The target is a response regulator from the bacterium Mailhella, possibly one domain of it: MEALVITPRPDFWDALRPAFAAHEASLRCVPTLEEGYALLRTSRFDLALLDLDVDTDALRKAAIGVLSINAMVNMASVCGMGEEKFHSAMEGLGLIMDLPRTPDEADIGRLLEALRVIMG
The starting binder is a nanobody (VHH) of 126 residues: QVQLVESGGGLVQAGGSLRLSCAVSGRYSSLSAMGWFRQAPGKEREFVAGIFLSVDITYVADSAKGRFTISRDNAKNSVYLQMDSLKPEDTALYYCAAAEKPVSSLLGRPRGYDYWGQGTQVTVSS

Backbone model:
């Protein structure tokens, strides 16, 4: 299982690699949407994590950009916007989850377990 | 709450074209994605094409790419499958399917959809 992480804070995600590895997953970080889209065109990922410091409209546009390249890649956001706001802003785009802004090992486990159930 | 009715199937010669329609009755606004599947005798249902209803994004199976186009008409609560350059191997029962809360990796699988039509037969003669 391989995740693409689009993030301005790769060191934060590097610290979570053991949590990903505990669930037999690896990750690749890129700093921009443009670089993320380029990788999605040329490489296979099971998950795209949108760790963007943007408002909900910009996040929705970013997710639409991922879907335009591969409608079947799973997506999650990292905004901590809460279930009601997440549902209203991102409904219908196939995102599986929104994580807290500073996800911990338990949050990663919850995400990857959910992904494994979806994919199994 | 939602019912799907397919139409437009029939018999066509190889190289020909057909346009399938899927009319939605009930709460069309609750749907976020719709798709077409097909099932040939003795085979499992396979994904053909799908569309996100609120955005301009479509997704098409490799076997249909370049030949089939999915589109929507939200004013008519309908989704269409334009099938061109038809081949005998396209012969199948074609089903419309819809999802309220789609999951991206399940959009190519029947279990990703909540509602199903009864199907329309497409037969392509050689």
């Amino acid at each position: 299982m391989e995740a693409l992480v689009i993030t301005p804070r790769p060191d934060f995600w590097d610290a979570l690699r053991p949590a990903f590895a505990a669930h037999e997953a690896s990750l690749r970080c890129v700093p921009t949407l443009e670089e993320g889209y380029a990788l999605l065109r040329t490489s296979r990922f099971d998950l795209a994590l949108l760790d963007l410091d943007v408002d909900t409209d910009a996040l929705r546009k970013a997710a639409i950009g991922v879907l335009s390249i591969n409608a079947m890649v799973n997506m999650a956001s990292v905004c901590g916007m809460g279930e009601e706001k997440f549902h209203s802003a991102m409904e219908g785009l196939g995102l599986i989850m929104d994580l807290p802004r500073t996800p911990d090992e338990a949050d990663i486990g919850r995400l990857l377990e959910a992904l494994r159930v979806i994919m199994g | 709450q939602v019912q799907l009715v397919e139409s437009g199937g029939g018999l066509v010669q190889a190289g020909g074209s057909l346009r399938l329609s899927c009319a939605v009755s009930g709460r069309y606004s609750s749907l976020s994605a719709m798709g077409w599947f097909r099932q040939a005798p003795g085979k499992e249902r396979e994904f053909v094409a799908g569309i996100f209803l609120s955005v301009d994004i479509t997704y098409v199976a490799d076997s249909a790419k370049g030949r089939f186009t999915i589109s929507r008409d939200n004013a008519k609560n309908s989704v269409y499958l334009q099938m061109d350059s038809l081949k005998p191997e396209d012969t199948a029962l074609y089903y419309c399917a819809a999802a309220e809360k789609p999951v991206s990796s399940l959009l190519g699988r029947p279990r990703g959809y909540d509602y199903w039509g009864q199907g329309t037969q497409v037969t392509v003669s050689s």

Residues are numbered sequentially along each chain, not by an antibody scheme. All structures and binding effects described here are computed predictions; nothing has been measured.

The site on the target is largely nonpolar. Helices contribute Arg60, Ile64, Leu67, Ser68, Ile69, Val117, Ile118 and Met119. Asn74 lies in a strand, and loops supply Asn70 to Val73, Glu91 to Ile96, and Gly120. Besides greasy side chains, the site offers backbone groups that can hydrogen-bond.

The starting nanobody meets this surface mainly with two loops. In CDR2, Phe52, Val55 and Ile57 cover the target's Ile64, Leu67 and Leu93, while Tyr59 rests against Ala71 and Met72. In CDR3, Ser104 and Ser105 hydrogen-bond around Met72 to Asn74, Leu107 sits on Met72, and Val103, Leu106 and Arg111 reach Ile118. Ser32 in CDR1 and Pro102 in CDR3 touch Gly92, and Phe47 in the framework adds contact with Met72. Each candidate below carries one or more swaps and is compared with the incumbent, the best design so far.

The first candidate changes Leu107 to Trp, in CDR3. The swap is predicted to diminish binding, so the incumbent stays. Leu107 rests on the target's Met72; Trp107 keeps that contact, adds Ala71, and hydrogen-bonds to the backbone of Ala71. Pro102, meanwhile, loses its contact with Gly92. The local gains don't explain the result, though the larger side chain may suit this spot poorly.

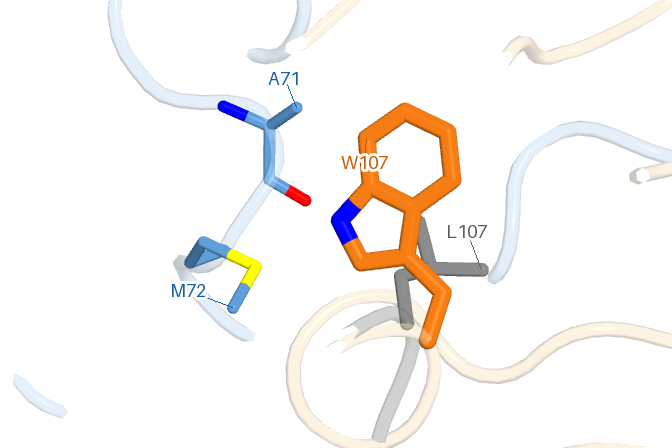
Leu107 to Trp beside the target's Ala71 and Met72, with the old side chain in gray, the new one in orange and the target's residues in blue. These views use one predicted model apiece and draw its polar contacts as dashes; some don't hold up in repeat predictions, and the text doesn't count them.

Next comes Ser105 to Leu, also in CDR3. Binding is predicted to diminish here, and the swap is dropped. Ser105 hydrogen-bonds with the target's Met72 and Asn74, using its backbone for both and its side chain for Asn74 as well. Leu105 has none of these bonds and only grazes Gly94. Neighboring contacts from Val103 to Ile118 and from Ser104 to Met72 and Val73 vanish too. A likely reason is that leucine's side chain cannot hydrogen-bond.

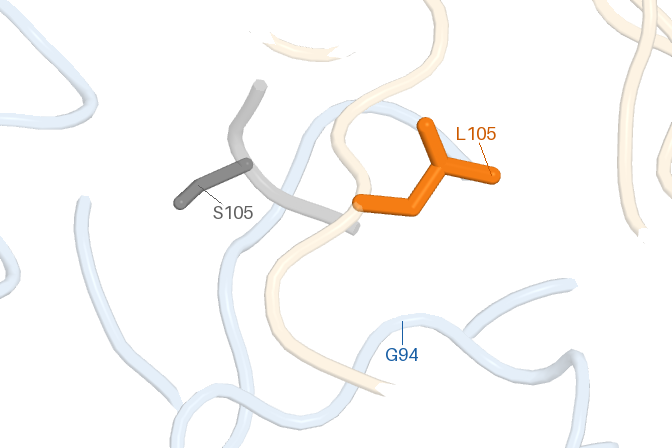
Ser105 to Leu near the target's Gly94, with the old binder laid onto the new pose.

The following candidate turns Ser104 into Asp, one position earlier. It is predicted to diminish binding by a large margin, and the incumbent is kept. Ser104 touches the target's Met72 and hydrogen-bonds to the backbone of Val73. For Asp104 the model settles on no trustworthy arrangement, so there are no new contacts to read. The negative charge, placed where a small neutral side chain had been, may be the problem.

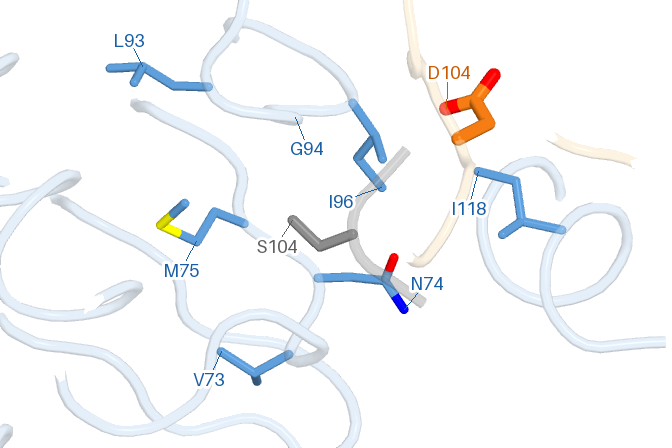
Ser104 to Asp, laid onto the earlier design's pose, with the target's Val73, Asn74, Met75, Leu93, Gly94, Ile96 and Ile118.

In another candidate, Arg109 of CDR3 becomes Leu. The swap is predicted neither to boost nor to diminish binding noticeably, and it is not carried forward. Arg109 makes only light contact with the target's Ile118 and Met119, and Leu109 makes no lasting contact at all. Leu107 picks up Ala71. With so little contact at stake, a small effect is unsurprising.

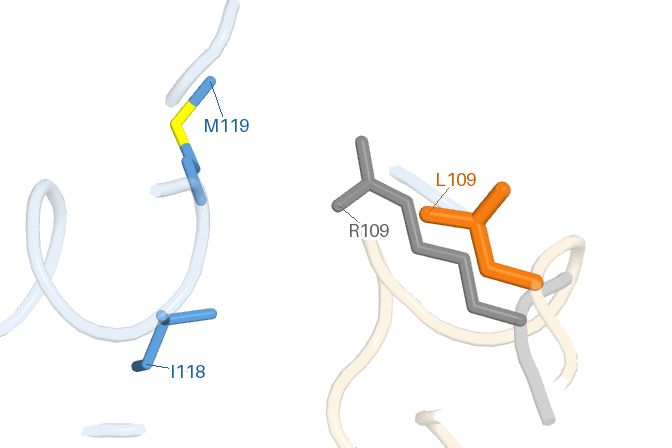
Arg109 to Leu near the target's Ile118 and Met119.

Position 107 returns with Leu107 to Gln. This swap, too, is predicted to diminish binding, leaving the incumbent in place. Gln107 still lies against the target's Met72, but Phe52 trades Leu93 for Ala71, and the backbone of Ser105 gives up its hydrogen bond to Asn74. Glutamine's polarity is probably a poorer match for the nonpolar methionine.

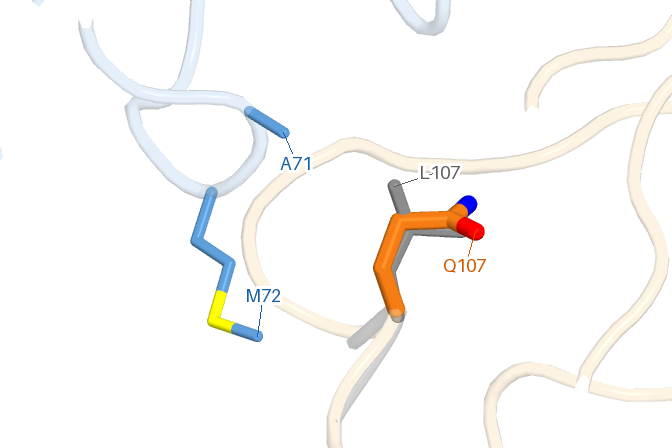
Leu107 to Gln beside the target's Ala71 and Met72.

Leu106 to Trp is the swap in the next candidate. Its predicted effect is to diminish binding, and Leu106 remains. Leu106 nestles against the target's Ile118; Trp106 does the same and adds a hydrogen bond to that residue's backbone. Elsewhere, Ser32 and Pro102 both lose Gly92, and Phe52 loses Leu93. The tryptophan's bulk may cost more around the interface than it earns locally.

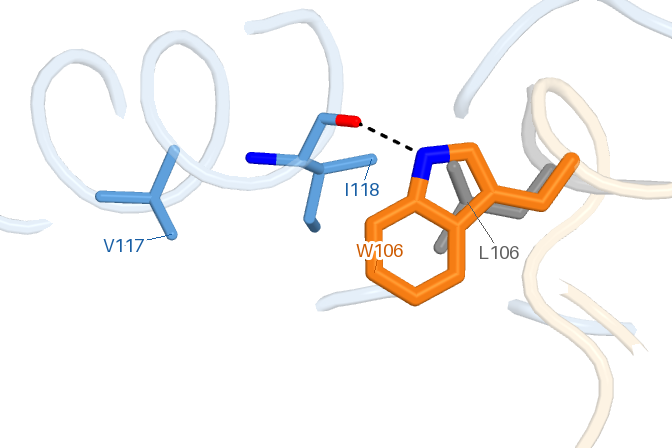
Leu106 to Trp beside the target's Val117 and Ile118.

Over in CDR2, a candidate replaces Tyr59 with Phe, which removes one hydroxyl. Predicted binding stays about level, so the incumbent is unchanged. Both side chains lie on the target's Ala71 and Met72, and Phe52 gains contact with Ala71. The aromatic ring, which the two residues share, seems to matter more here than the hydroxyl.

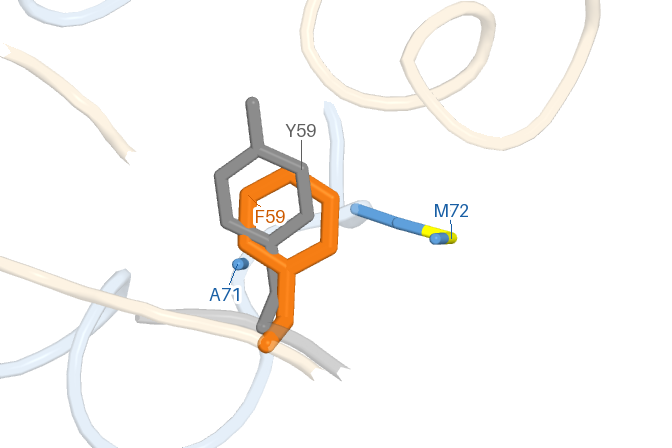
Tyr59 to Phe beside the target's Ala71 and Met72.

Arg109 is tried again, this time as Met. No clear change in binding is predicted, and arginine is retained. The light touch on the target's Ile118 and Met119 disappears, Leu107 gains Ala71, and Pro102 loses Gly92. As with leucine, the swap gives up little direct contact.

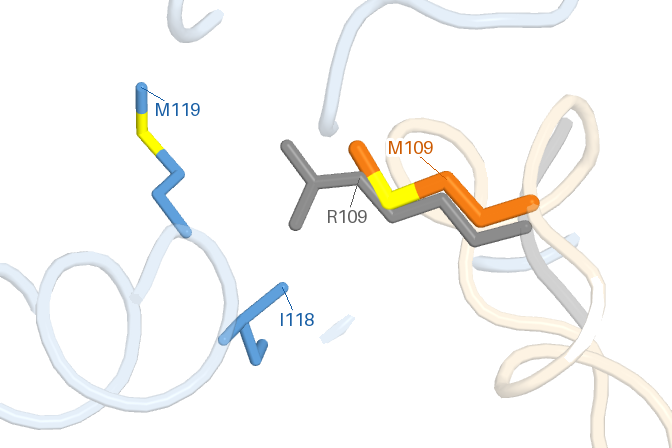
Arg109 to Met near the target's Ile118 and Met119.

The next candidate trims Ser32 to Ala in CDR1. It is predicted to bind about as well as the incumbent, which therefore stays. Either residue sits against the target's Gly92, although Pro102 loses its own contact there. Serine's hydroxyl makes no listed hydrogen bond to the target, so its removal plausibly costs little.

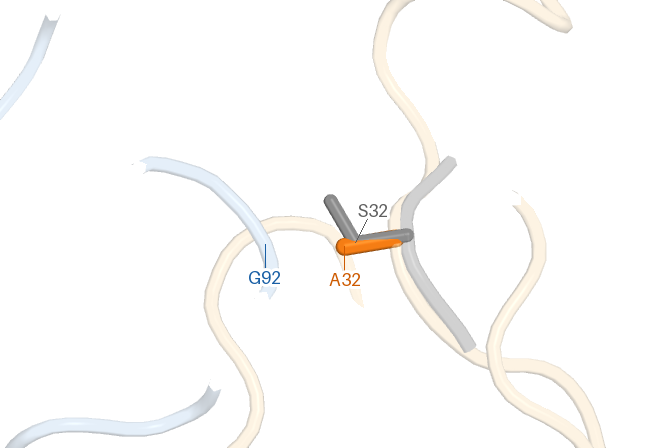
Ser32 to Ala beside the target's Gly92.

Two swaps arrive together in a candidate with Ser32 to Pro and Leu107 to Asn. The pair is predicted to diminish binding, and neither is kept. Pro32 only brushes the target's Gly92, while Asn107 leaves Met72 and hydrogen-bonds to the backbone of Ile118. Ser54, Ser104 and Ser105 gain contacts with Gly92, Asn74 and Met72 respectively, but Phe52 loses Leu93, Val55 loses Ile64, and Pro102 loses Gly92. Replacing a greasy leucine with polar asparagine may contribute, but the two swaps cannot be separated.

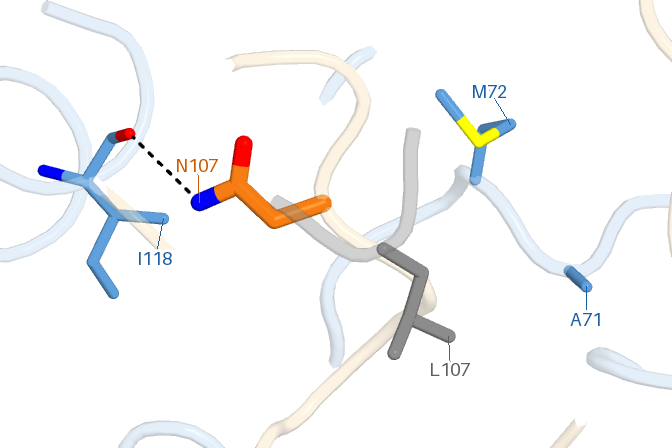
Leu107 to Asn, from the paired candidate, with the target's Ala71, Met72 and Ile118.

A candidate with Phe52 to Tyr adds a hydroxyl in CDR2. This swap is predicted to boost binding, and Tyr52 joins the incumbent. Phe52 covers the target's Leu67 and Leu93; Tyr52 holds both, reaches Ala71, and hydrogen-bonds to that residue's backbone. Pro102 loses Gly92 as a close contact. The ring preserves the greasy contact while the hydroxyl adds a polar one, a plausible source of the gain.

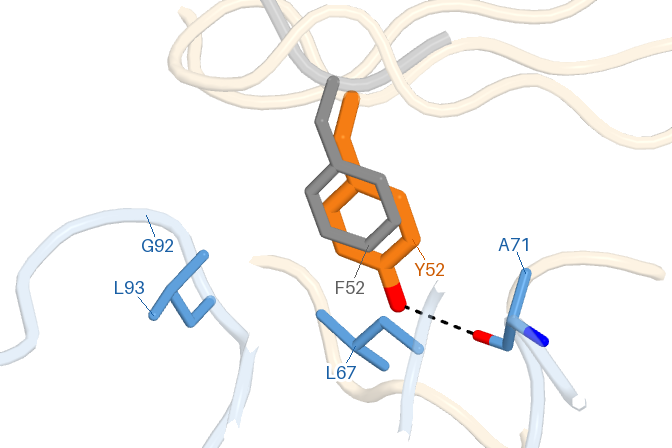
Phe52 to Tyr with the target's Leu67, Ala71, Gly92 and Leu93.

Leu107 is now exchanged for Phe. The prediction is that this diminishes binding severely, so leucine stays. Phe107 touches the target's Met72 just as Leu107 does, and no other contact change is recorded. The contacts therefore do not explain the size of the loss.

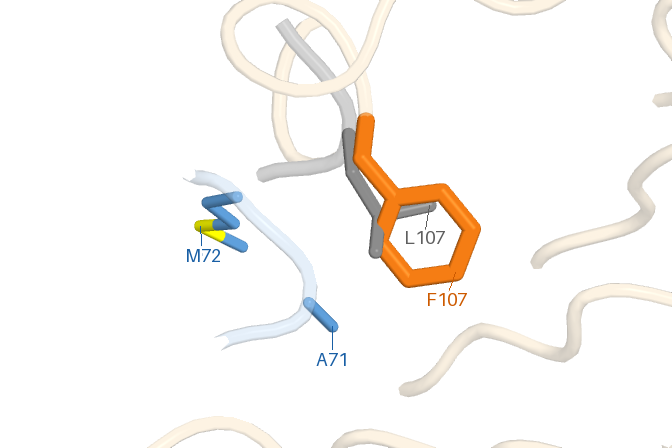
Leu107 to Phe beside the target's Ala71 and Met72.

Pro102 to Ser, in CDR3, makes the next candidate. Binding is predicted to diminish, and proline is kept. Both residues graze the target's Gly92 and Gly94, so the contact list is silent on the cause. Serine's greater polarity is one possible reason.

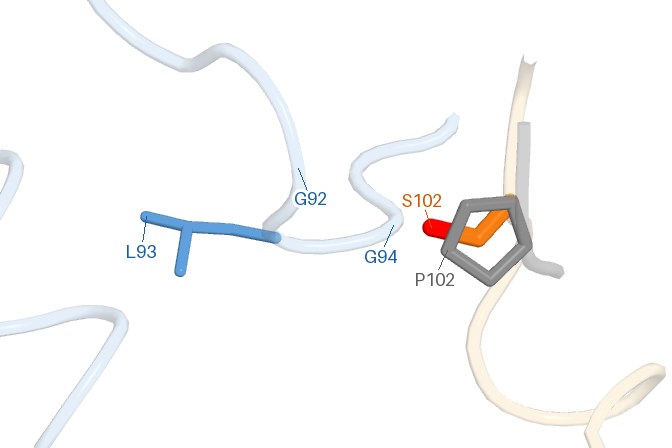
Pro102 to Ser near the target's Gly92, Leu93 and Gly94.

In CDR2, Ser54 gives way to Lys. The swap is predicted to boost binding, and Lys54 is carried forward. Ser54 lightly meets the target's Arg60, Glu91 and Gly92, whereas Lys54 sits firmly against Gly92. Its positive charge may also be welcome near the negative Glu91.

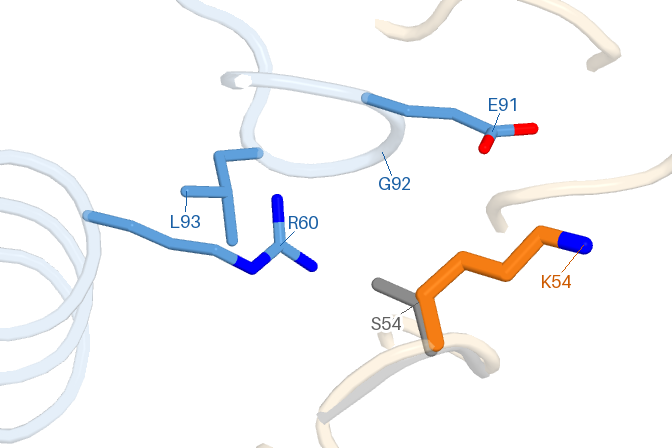
Ser54 to Lys near the target's Arg60, Glu91, Gly92 and Leu93.

Position 102 is revisited with Pro102 to Leu. Here the prediction is a boost in binding, and Leu102 enters the incumbent. Its own contact is slight, reaching only the target's Gly94. Nearby, the backbones of Ser104 and Gly94 now hydrogen-bond, while Ser104 loses its contact with Met72 and the backbone of Ser105 loses its bond to Asn74. This mixed exchange doesn't clearly account for the gain, though leucine's greasy character may help.

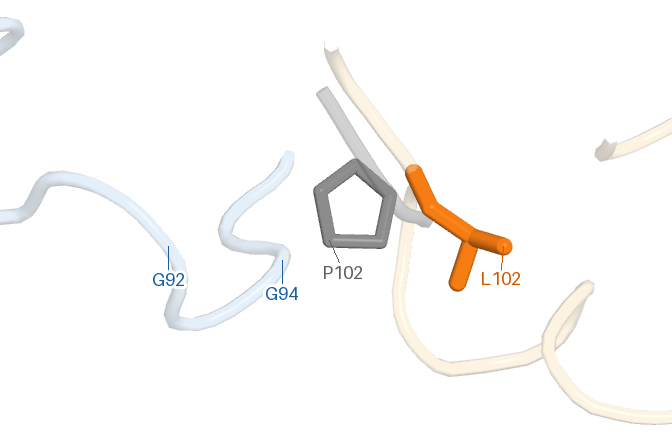
Pro102 to Leu near the target's Gly92 and Gly94.

The next candidate takes Tyr52 back to Phe. It is predicted to diminish binding greatly, and Tyr52 remains. Phe52 keeps its hold on the target's Leu67 and Ala71 but loses the hydrogen bond to Ala71's backbone. The salt bridge between Lys54 and Glu91 also goes, while Ser104 gains Gly94. Losing the hydroxyl, and the bond it allowed, is a likely part of the cost.

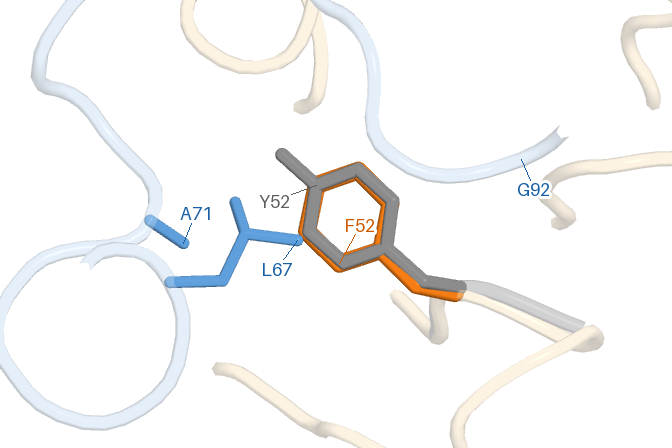
Tyr52 to Phe with the target's Leu67, Ala71 and Gly92.

Tyr52 to Phe is then combined with Gly108 to Phe, in CDR3. Together they are predicted to boost binding, and both are carried forward. Phe52 again lacks the hydrogen bond, but Phe108 covers the target's Ala71 and Met72, where Gly108 barely reached Met72. Tyr59 gains hydrogen bonds to the backbones of Leu67 and Ala71, and Val103 gains Asn74, while Phe47, Tyr59 and Leu107 let go of Met72. Since Phe52 alone is predicted to be harmful, Phe108 appears to more than make up for it, probably through its large nonpolar surface.

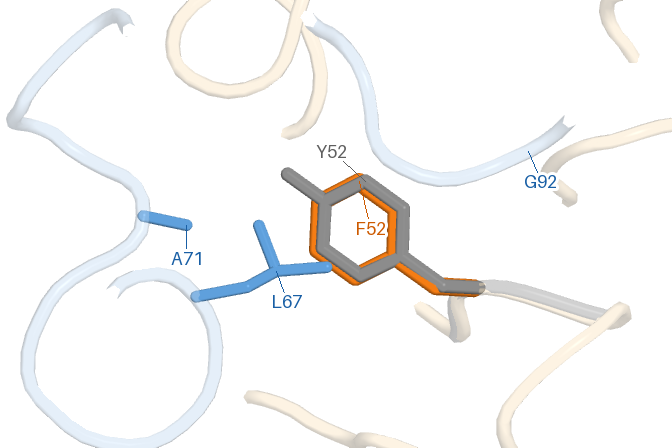
Tyr52 to Phe, from the candidate that also carries Gly108 to Phe, with the target's Leu67, Ala71 and Gly92.

That candidate is the overall best, and its predicted binding is far better than the starting design's. Position 52 is phenylalanine again, so three net changes remain: Ser54 to Lys, Pro102 to Leu and Gly108 to Phe.

The final design: QVQLVESGGGLVQAGGSLRLSCAVSGRYSSLSAMGWFRQAPGKEREFVAGIFLKVDITYVADSAKGRFTISRDNAKNSVYLQMDSLKPEDTALYYCAAAEKLVSSLLFRPRGYDYWGQGTQVTVSS

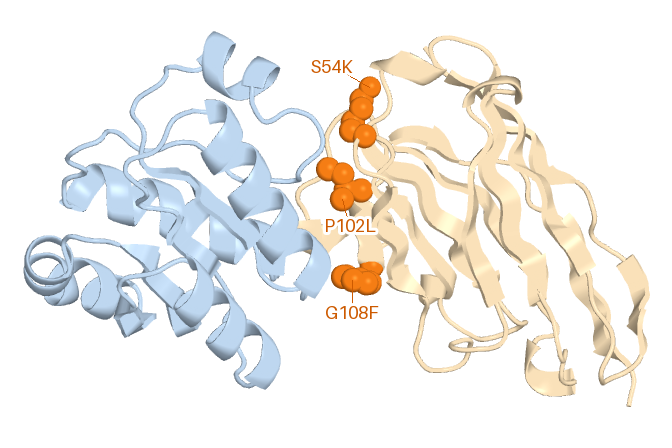
The whole final complex, with the target in pale blue, the binder in pale orange, and the side chains that differ from the start as orange spheres.

Taken together, the predictions favor a binder that covers the target's nonpolar patches and hydrogen-bonds to its exposed backbone. In CDR2, position 52 calls for an aromatic residue: tyrosine is favored until Phe108 is present, after which phenylalanine serves well. Tyr52 with Phe108 remains untried. Lysine is favored at 54, beside Gly92 and Glu91. Val55 and Ile57 supply greasy contact in the final model but were never varied, and position 59 accepted either tyrosine or phenylalanine in the starting design.

In CDR3, position 102 favors leucine over proline, and proline over serine. Positions 104 and 105 carry much of the hydrogen bonding, so serine is worth keeping: aspartate at 104 and leucine at 105 are both predicted to hurt. Leucine is the best residue tried at 106 and 107. Avoid tryptophan at either, and phenylalanine or glutamine at 107; asparagine there is doubtful, having been tested only alongside Pro32. At 108, phenylalanine is favored in company with Phe52.

Arg109 looked replaceable at the start, but in the final model it hydrogen-bonds to the backbones of Ile118, Met119 and Gly120, so that tolerance may no longer hold. Arg111, which also bonds to backbone there, was never varied. In CDR1, position 32 tolerates serine or alanine. The broader caution is that extra contacts at one residue do not guarantee better predicted binding: both tryptophan swaps gained a hydrogen bond and still fared worse.